The target is the nickel-type superoxide dismutase maturation protease from a Chloroflexota bacterium.

Target sequence, which may be one domain of the protein: MPTGRGRSRPLSSFLLRGLALGAGIAAVAFARRWLDVVEVQGRSMAPTLLPGEWLLVERRTYAHRRPRVGEIVLAADPRDPSRELIKRVTSVDGHAMMIELAGDAPDSSTDSRTFGAIPAGDIRWRVIARYWPGERIARL

Starting minibinder, 63 residues: DDDVSVSIASEPAEDGSRRWRMVAEFHFADGETAEVVLEVPEADPEALRPPELFREAFRRAAQ

Every structure here, and every gain, loss or tie in binding, is computed rather than measured.

Trial 1. Would the binder replacement Arg55Met leave binding to the target unaffected?

Result: Yes, predicted binding is essentially unaffected. Arg55, on the binder's helix, has no steady partner, whereas methionine rests against target Val37. The pose shifts, and binder Phe58 meets target Ala31. These new hydrophobic contacts bring no clear benefit, so the starting design remains the running best.

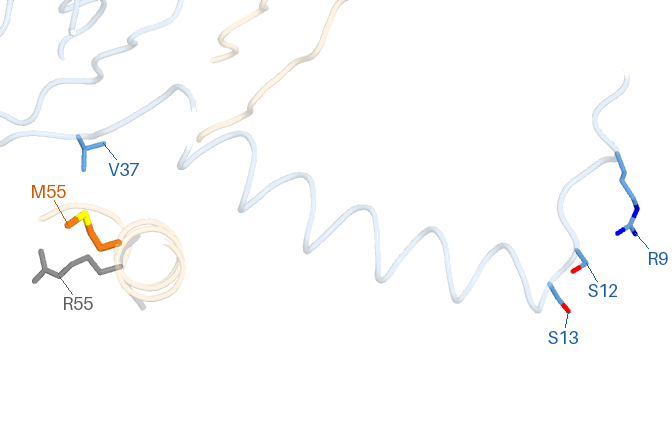
Arg55Met, with the old side chain in gray, the new one in orange, and target Arg9, Ser12, Ser13 and Val37 in blue. These views use one predicted model apiece and draw its polar contacts as dashes; some don't hold up in repeat predictions, and the text doesn't count them.

Trial 2. Which word fits the Arg55Leu variant's binding: stronger or weaker?

Result: Neither; it is predicted to be about equal. Leucine reaches target Trp54, which arginine did not. In the shifted pose, binder Val4 gains a backbone hydrogen bond to target Arg126 and binder Phe58 meets target Asp36, but binder Val36 leaves target Ala31. Neither hydrophobic replacement pays off, and Arg55 stays.

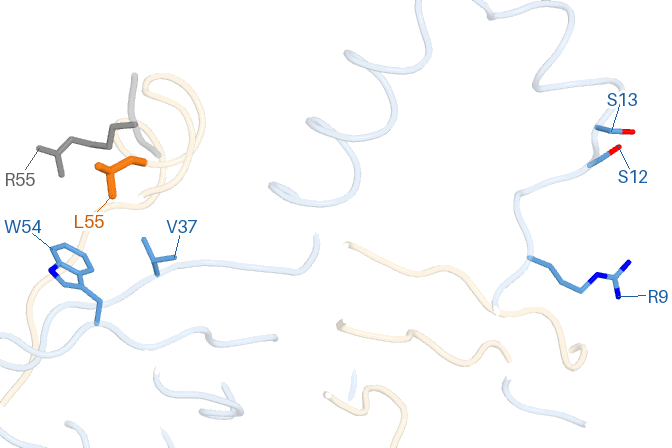
Arg55Leu, with target Arg9, Ser12, Ser13, Val37 and Trp54.

Trial 3. Is Glu35Gln a gain-of-affinity replacement?

Result: No, computed affinity is about unchanged. Glu35, on the binder's third strand, makes no lasting contact, and glutamine only grazes target Arg17 as the pose shifts. The charge here seems to matter little, and the replacement is not kept.

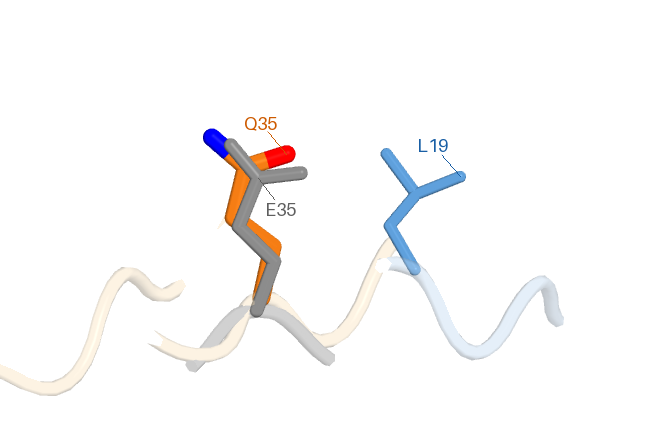
Glu35Gln, with target Leu19.

Trial 4. Should Ser7Thr + Phe58Leu be avoided?

Result: Not necessarily; the pair is predicted to be neutral. Binder position 7, on the first strand, has no steady contact either way. On the helix, Phe58 brushes target Leu16, Ala31 and Arg32, while leucine settles against Ala31. The pose moves and binder Arg49 reaches target Trp132, but the starting design remains the running best.

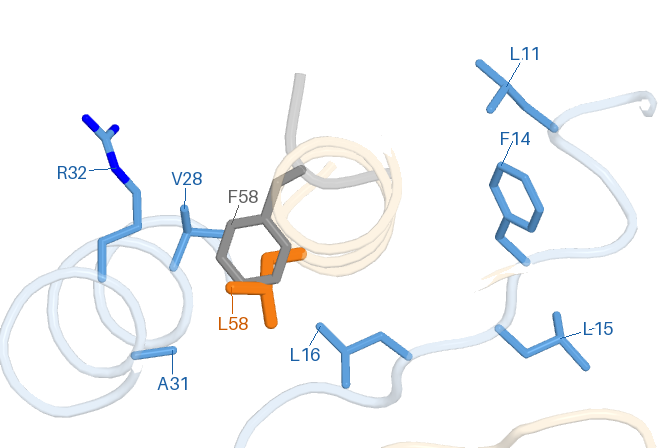
Phe58Leu, with target residues including Leu16, Val28, Ala31 and Arg32.

Trial 5. Does Met22Glu + Val36Ala strengthen the binder's hold on the target?

Result: No, predicted binding gets weaker. In the running best, Met22 on the second strand lies against target Tyr131, and Val36 on the third against target Phe30, Ala31 and Leu35. The variant cannot be placed reliably and is dropped. Burying a charge and shrinking a hydrophobic side chain could each be costly, but the trial does not separate them.

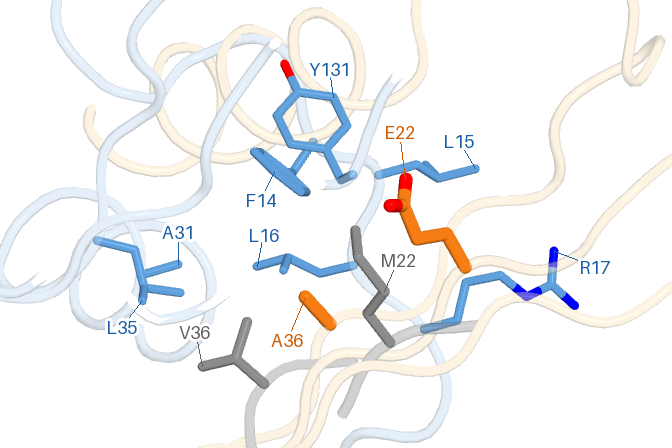
Met22Glu + Val36Ala laid onto the earlier design's pose, with target residues including Ala31, Leu35 and Tyr131.

Trial 6. Does the Asp2Glu + Val4Glu variant gain or lose affinity compared with the running best?

Result: It loses predicted affinity. Binder Asp2, in the opening loop, has no steady partner, while Val4 on the first strand nestles against target Glu58 and Arg60. The variant has no dependable pose and is set aside. One possible cause is that glutamate, a poorer strand former than valine, brings a like charge close to target Glu58.

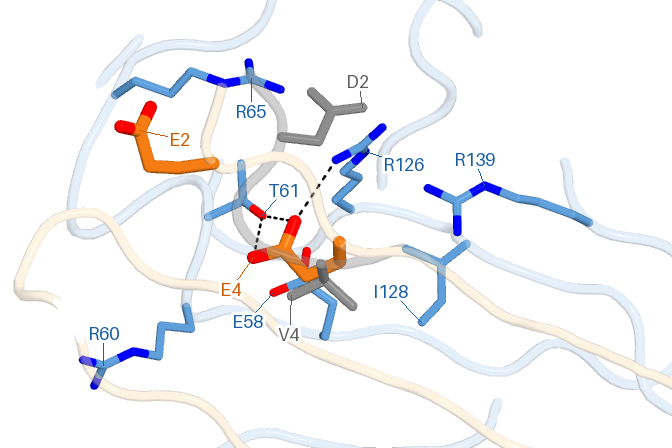
Asp2Glu + Val4Glu, with target residues including Glu58, Arg60, Arg65 and Arg126.

Trial 7. Is it true that Val6Glu + His27Glu would leave binding unaffected?

Result: No, binding is expected to drop. Binder Val6, on the first strand, sits against target Ile128 and Arg139, and His27, on the second, skims target Arg60. Glutamates might seem to suit those arginines, yet no trustworthy pose emerges. Losing the hydrophobic fit with Ile128 may outweigh any attraction, though either replacement could be responsible. Neither is kept.

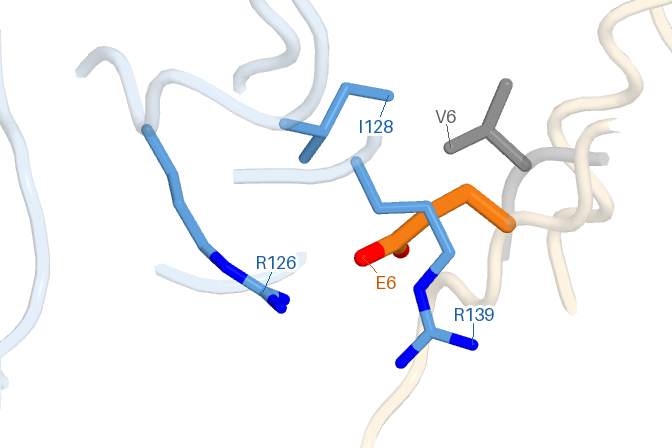
Val6Glu, with target Arg126, Ile128 and Arg139.

Trial 8. Stronger or weaker: how does the Leu48Glu + Phe58Val variant bind?

Result: Stronger, by prediction. Binder Leu48, in a loop, only grazes target Trp132, as Phe58 does target Leu16, Ala31 and Arg32. Neither new side chain has a steady contact. Instead the pose shifts: binder Asp2 meets target Arg126, and binder Asp3 gains a salt bridge to target Arg60 and a backbone hydrogen bond to target Thr61. The benefit may come from this repositioning and cannot be assigned to either replacement. The variant becomes the running best.

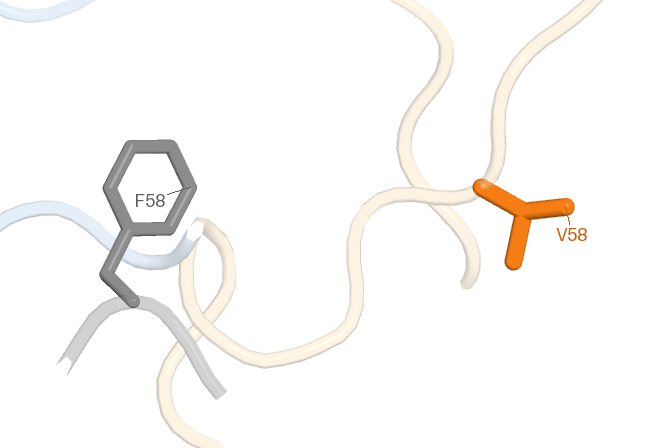
Phe58Val, with the old binder laid onto the new pose and no target residue close enough to draw.

Trial 9. Does Phe26Met + Glu42Gly bring a gain in affinity?

Result: No, it reduces computed affinity. Binder Phe26, on the second strand, fits among target Phe30, Trp34, Leu35 and Arg60, while the binder's loop residue Glu42 leans on target Gly134. The variant's pose is uncertain. Methionine may fill the aromatic patch less well than a ring, and glycine may loosen the loop. Both are discarded.

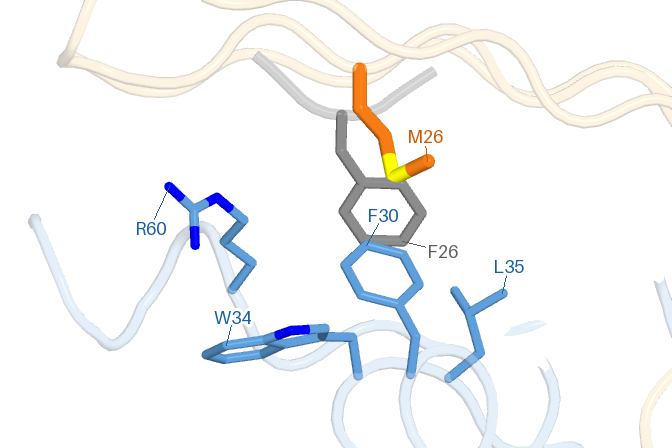
Phe26Met laid onto the earlier design's pose, with target Phe30, Trp34, Leu35 and Arg60.

Trial 10. Is Val58Leu a replacement to avoid?

Result: No, it boosts predicted binding. Valine makes no steady contact, but leucine lies against target Arg32, probably thanks to its longer reach. As the pose shifts, target Tyr131 gains binder Pro50 and loses binder Val40. Leu58 joins the running best. It was part of a neutral pair in trial 4, so its value may depend on the surrounding sequence and pose.

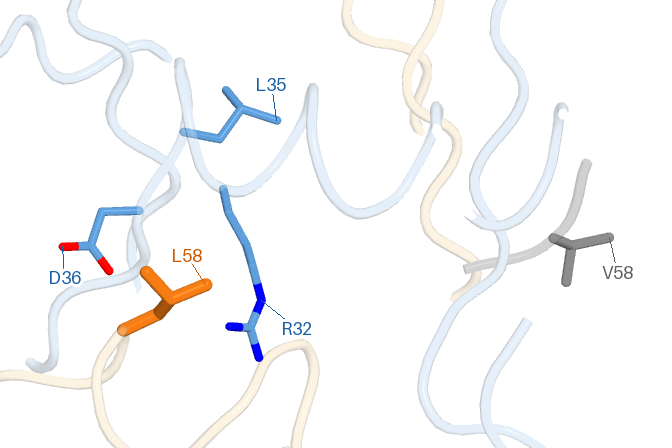
Val58Leu, with the old binder laid onto the new pose beside target Arg32, Leu35 and Asp36.

Trial 11. Does Pro51Asp tighten the binder's hold on the target?

Result: Yes, modelled binding strengthens. Pro51, early in the binder's helix, rests on target Trp132, whereas aspartate rests on target Trp54. In the new pose, binder Pro50 makes a backbone hydrogen bond to target Tyr131, and binder Leu53 and Phe54 meet target Trp132 and Leu56, respectively. Some packing on target Arg60 and Phe30 is lost. Aspartate often suits a helix's first turn and may help seat this one. It is carried forward.

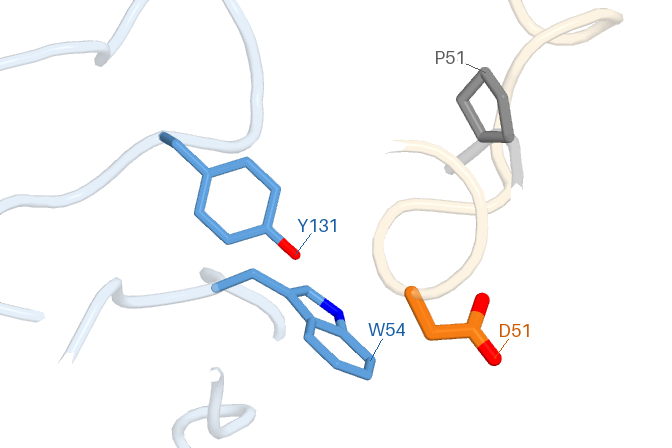
Pro51Asp, with the old binder laid onto the new pose beside target Trp54 and Tyr131.

Trial 12. Against the running best, does Met22Phe + Ala34Ile gain or lose affinity?

Result: It loses a great deal of predicted affinity. Phenylalanine touches the same target residues as methionine: Ala129, Tyr131 and Ile137. On the binder's third strand, isoleucine reaches target Phe30 where alanine had no steady contact. Other packing is gained too, but binder Trp20 leaves target Gly134 and binder Val40 leaves target Ile137. The extra bulk may disturb the fit, although the contacts do not explain so large a loss. The pair is rejected.

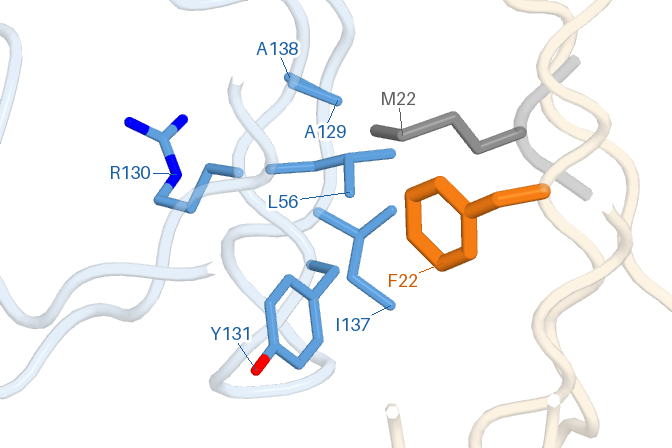
Met22Phe, with target residues including Leu56, Ala129, Tyr131 and Ile137.

Trial 13. Would Glu42Ala leave binding as it is?

Result: No, predicted binding drops sharply. Binder Glu42 lies against target Glu135, while alanine only brushes that residue and neighboring Gly134. Two glutamates cannot form a salt bridge, so the longer side chain may instead support the fit between the two loops. This small change in contacts hardly accounts for the size of the drop. Glu42 stays.

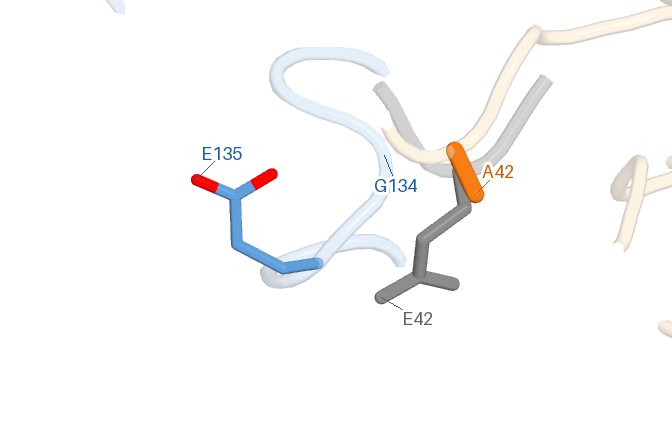
Glu42Ala, with target Gly134 and Glu135.

Trial 14. Is the Asp51Gly variant's binding stronger or weaker?

Result: Much weaker, as computed. Glycine gives up aspartate's packing on target Trp54 and makes a backbone hydrogen bond to target Tyr131. The pose shifts, parting binder Pro50 from target Tyr131 and binder Val40 from target Ile137. Unlike proline or aspartate, glycine has no side chain to offer the target's tryptophans, and its flexibility may fray the helix. Asp51 is retained.

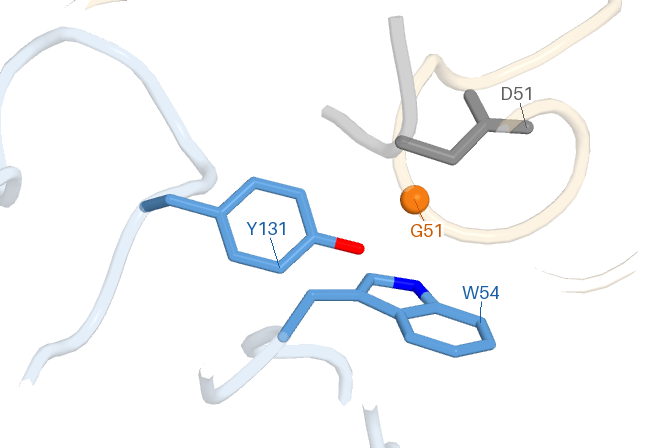
Asp51Gly, with target Trp54 and Tyr131.

Trial 15. Does Ala24Ser strengthen the binder's grip?

Result: No, predicted binding stays roughly where it was. At this second-strand position, alanine and serine both make only glancing contact with target Leu56. Binder Leu38 gains packing on that leucine, while binder Val4 loses its backbone hydrogen bond to target Arg126. A small hydroxyl seems tolerated but unhelpful, and the running best stands.

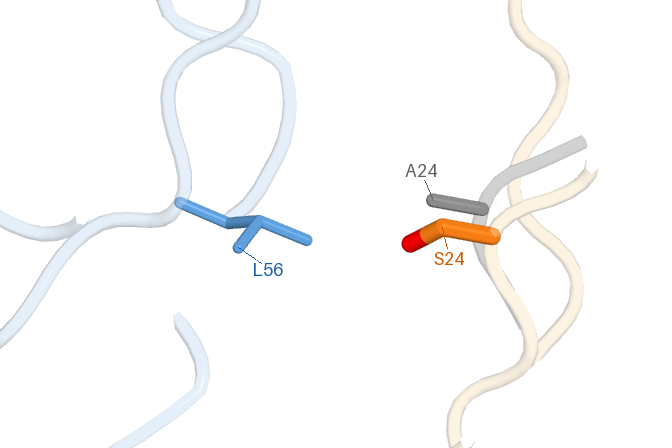
Ala24Ser, with target Leu56.

Trial 16. Does Asp2Ala + Phe54Trp gain or lose affinity relative to the running best?

Result: It gains predicted affinity. Alanine has no steady contact, giving up binder Asp2's salt bridges with target Arg65 and Arg126 but also removing a like charge near target Glu71. On the binder's helix, tryptophan keeps phenylalanine's contacts with target Leu35, Asp36 and Val37 and leaves Leu56, which binder Leu38 takes up. Binder Phe26 adds packing on target Glu58 and Arg60, while binder Asp3 and Val4 lose hydrogen bonds. Either the broader ring or the relieved repulsion could contribute. Both replacements enter the running best.

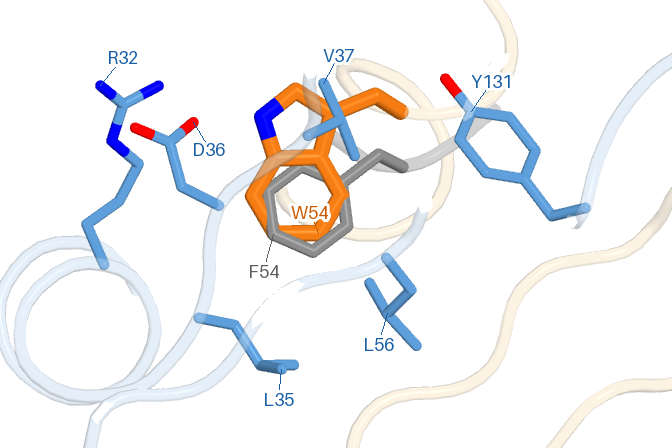
Phe54Trp, with target residues including Leu35, Asp36, Val37 and Leu56.

Trial 17. Is Asp1Tyr a gain-of-affinity replacement?

Result: No, modelled affinity is about the same. Asp1, at the binder's tip, forms salt bridges with target Arg65 and Arg68, and tyrosine finds no lasting partner. Salt bridges on a flexible end compete with water, which may explain why losing them costs so little. Asp1 stays.

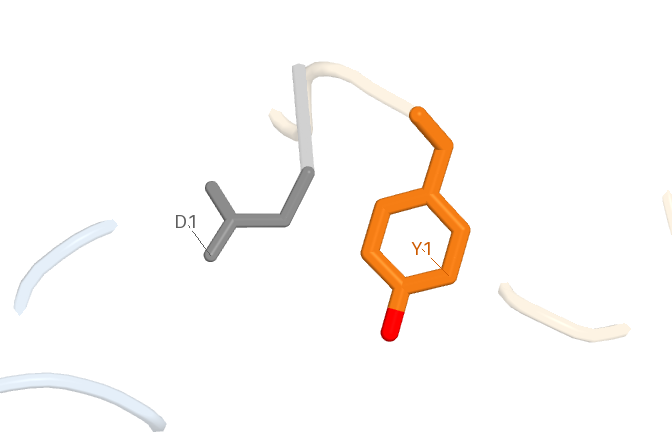
Asp1Tyr, with the old binder laid onto the new pose and no target residue near enough to show.

Trial 18. Should Asp3Tyr + Ala61Tyr be avoided?

Result: Yes, predicted binding falls steeply. In the binder's opening loop, Asp3 rests on target Arg60, while Tyr3 has no steady contact. On the helix, Ala61 skims target Ala27, and Tyr61 presses against target Ala27 and Ala31. Binder His27 also loses its backbone hydrogen bond to target Arg60. A looser fit around Arg60 or crowding at the target's helix could be responsible, and neither replacement is kept.

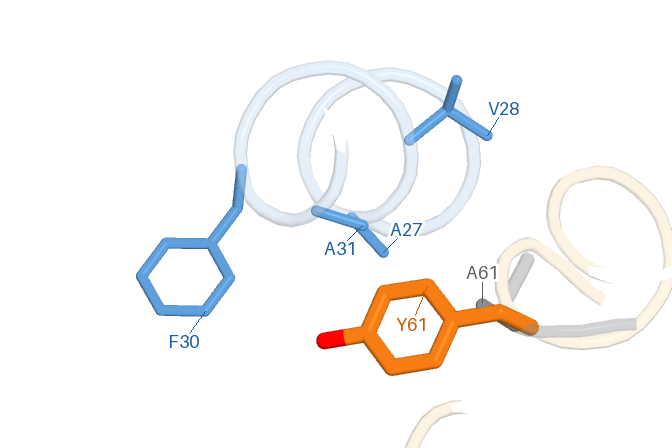
Ala61Tyr, with target Ala27, Val28, Phe30 and Ala31.

The best design in this ranked series comes from trial 16. It carries Asp2Ala + Leu48Glu + Pro51Asp + Phe54Trp + Phe58Leu, ranks far above the start, and has a confidently predicted interface.

Final sequence: DADVSVSIASEPAEDGSRRWRMVAEFHFADGETAEVVLEVPEADPEAERPDELWREALRRAAQ

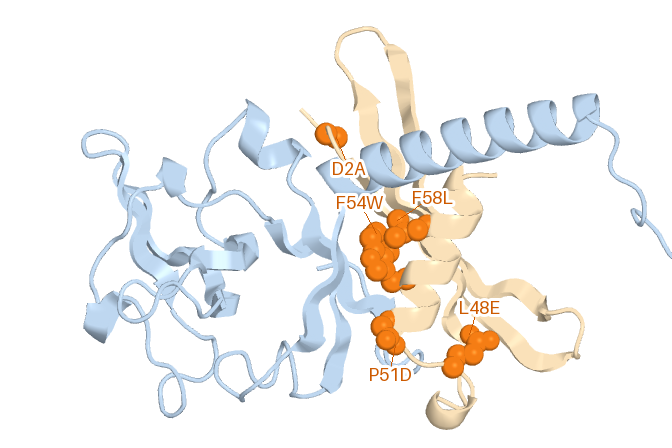
The whole final complex, with the target in pale blue, the binder in pale orange, and side chains that differ from the start as orange spheres.

The predictions favor a binder that presents a broad, largely hydrophobic face to this target. On the binder's strands, that means aromatic Phe26 and Phe28 around target Trp34 and Arg60, and compact Val4, Val6 and Val36 against target Glu58, Ile128 and Leu35, respectively. Binder Ile8, Trp20, Met22, Leu38 and Val40 cover the region around target Tyr131 and Ile137.

On the binder's helix, they favor Pro50 and Leu53 beside target Tyr131 and Trp132, and a large aromatic at position 54 against target Leu35 to Val37. Single replacements give the clearest preferences: aspartate over proline or glycine at binder position 51, leucine over valine at 58, and glutamate over alanine at loop position 42. Binder positions 1, 24, 35 and 55 tolerate the changes tried.

The predictions argue against glycine at binder position 51 and against trimming Glu42. Less certainly, since these changes come in pairs, they disfavor glutamate at positions 4, 6 and 22, smaller side chains at 26 and 36, and extra bulk at 3, 22, 34 and 61, even where that bulk adds contacts.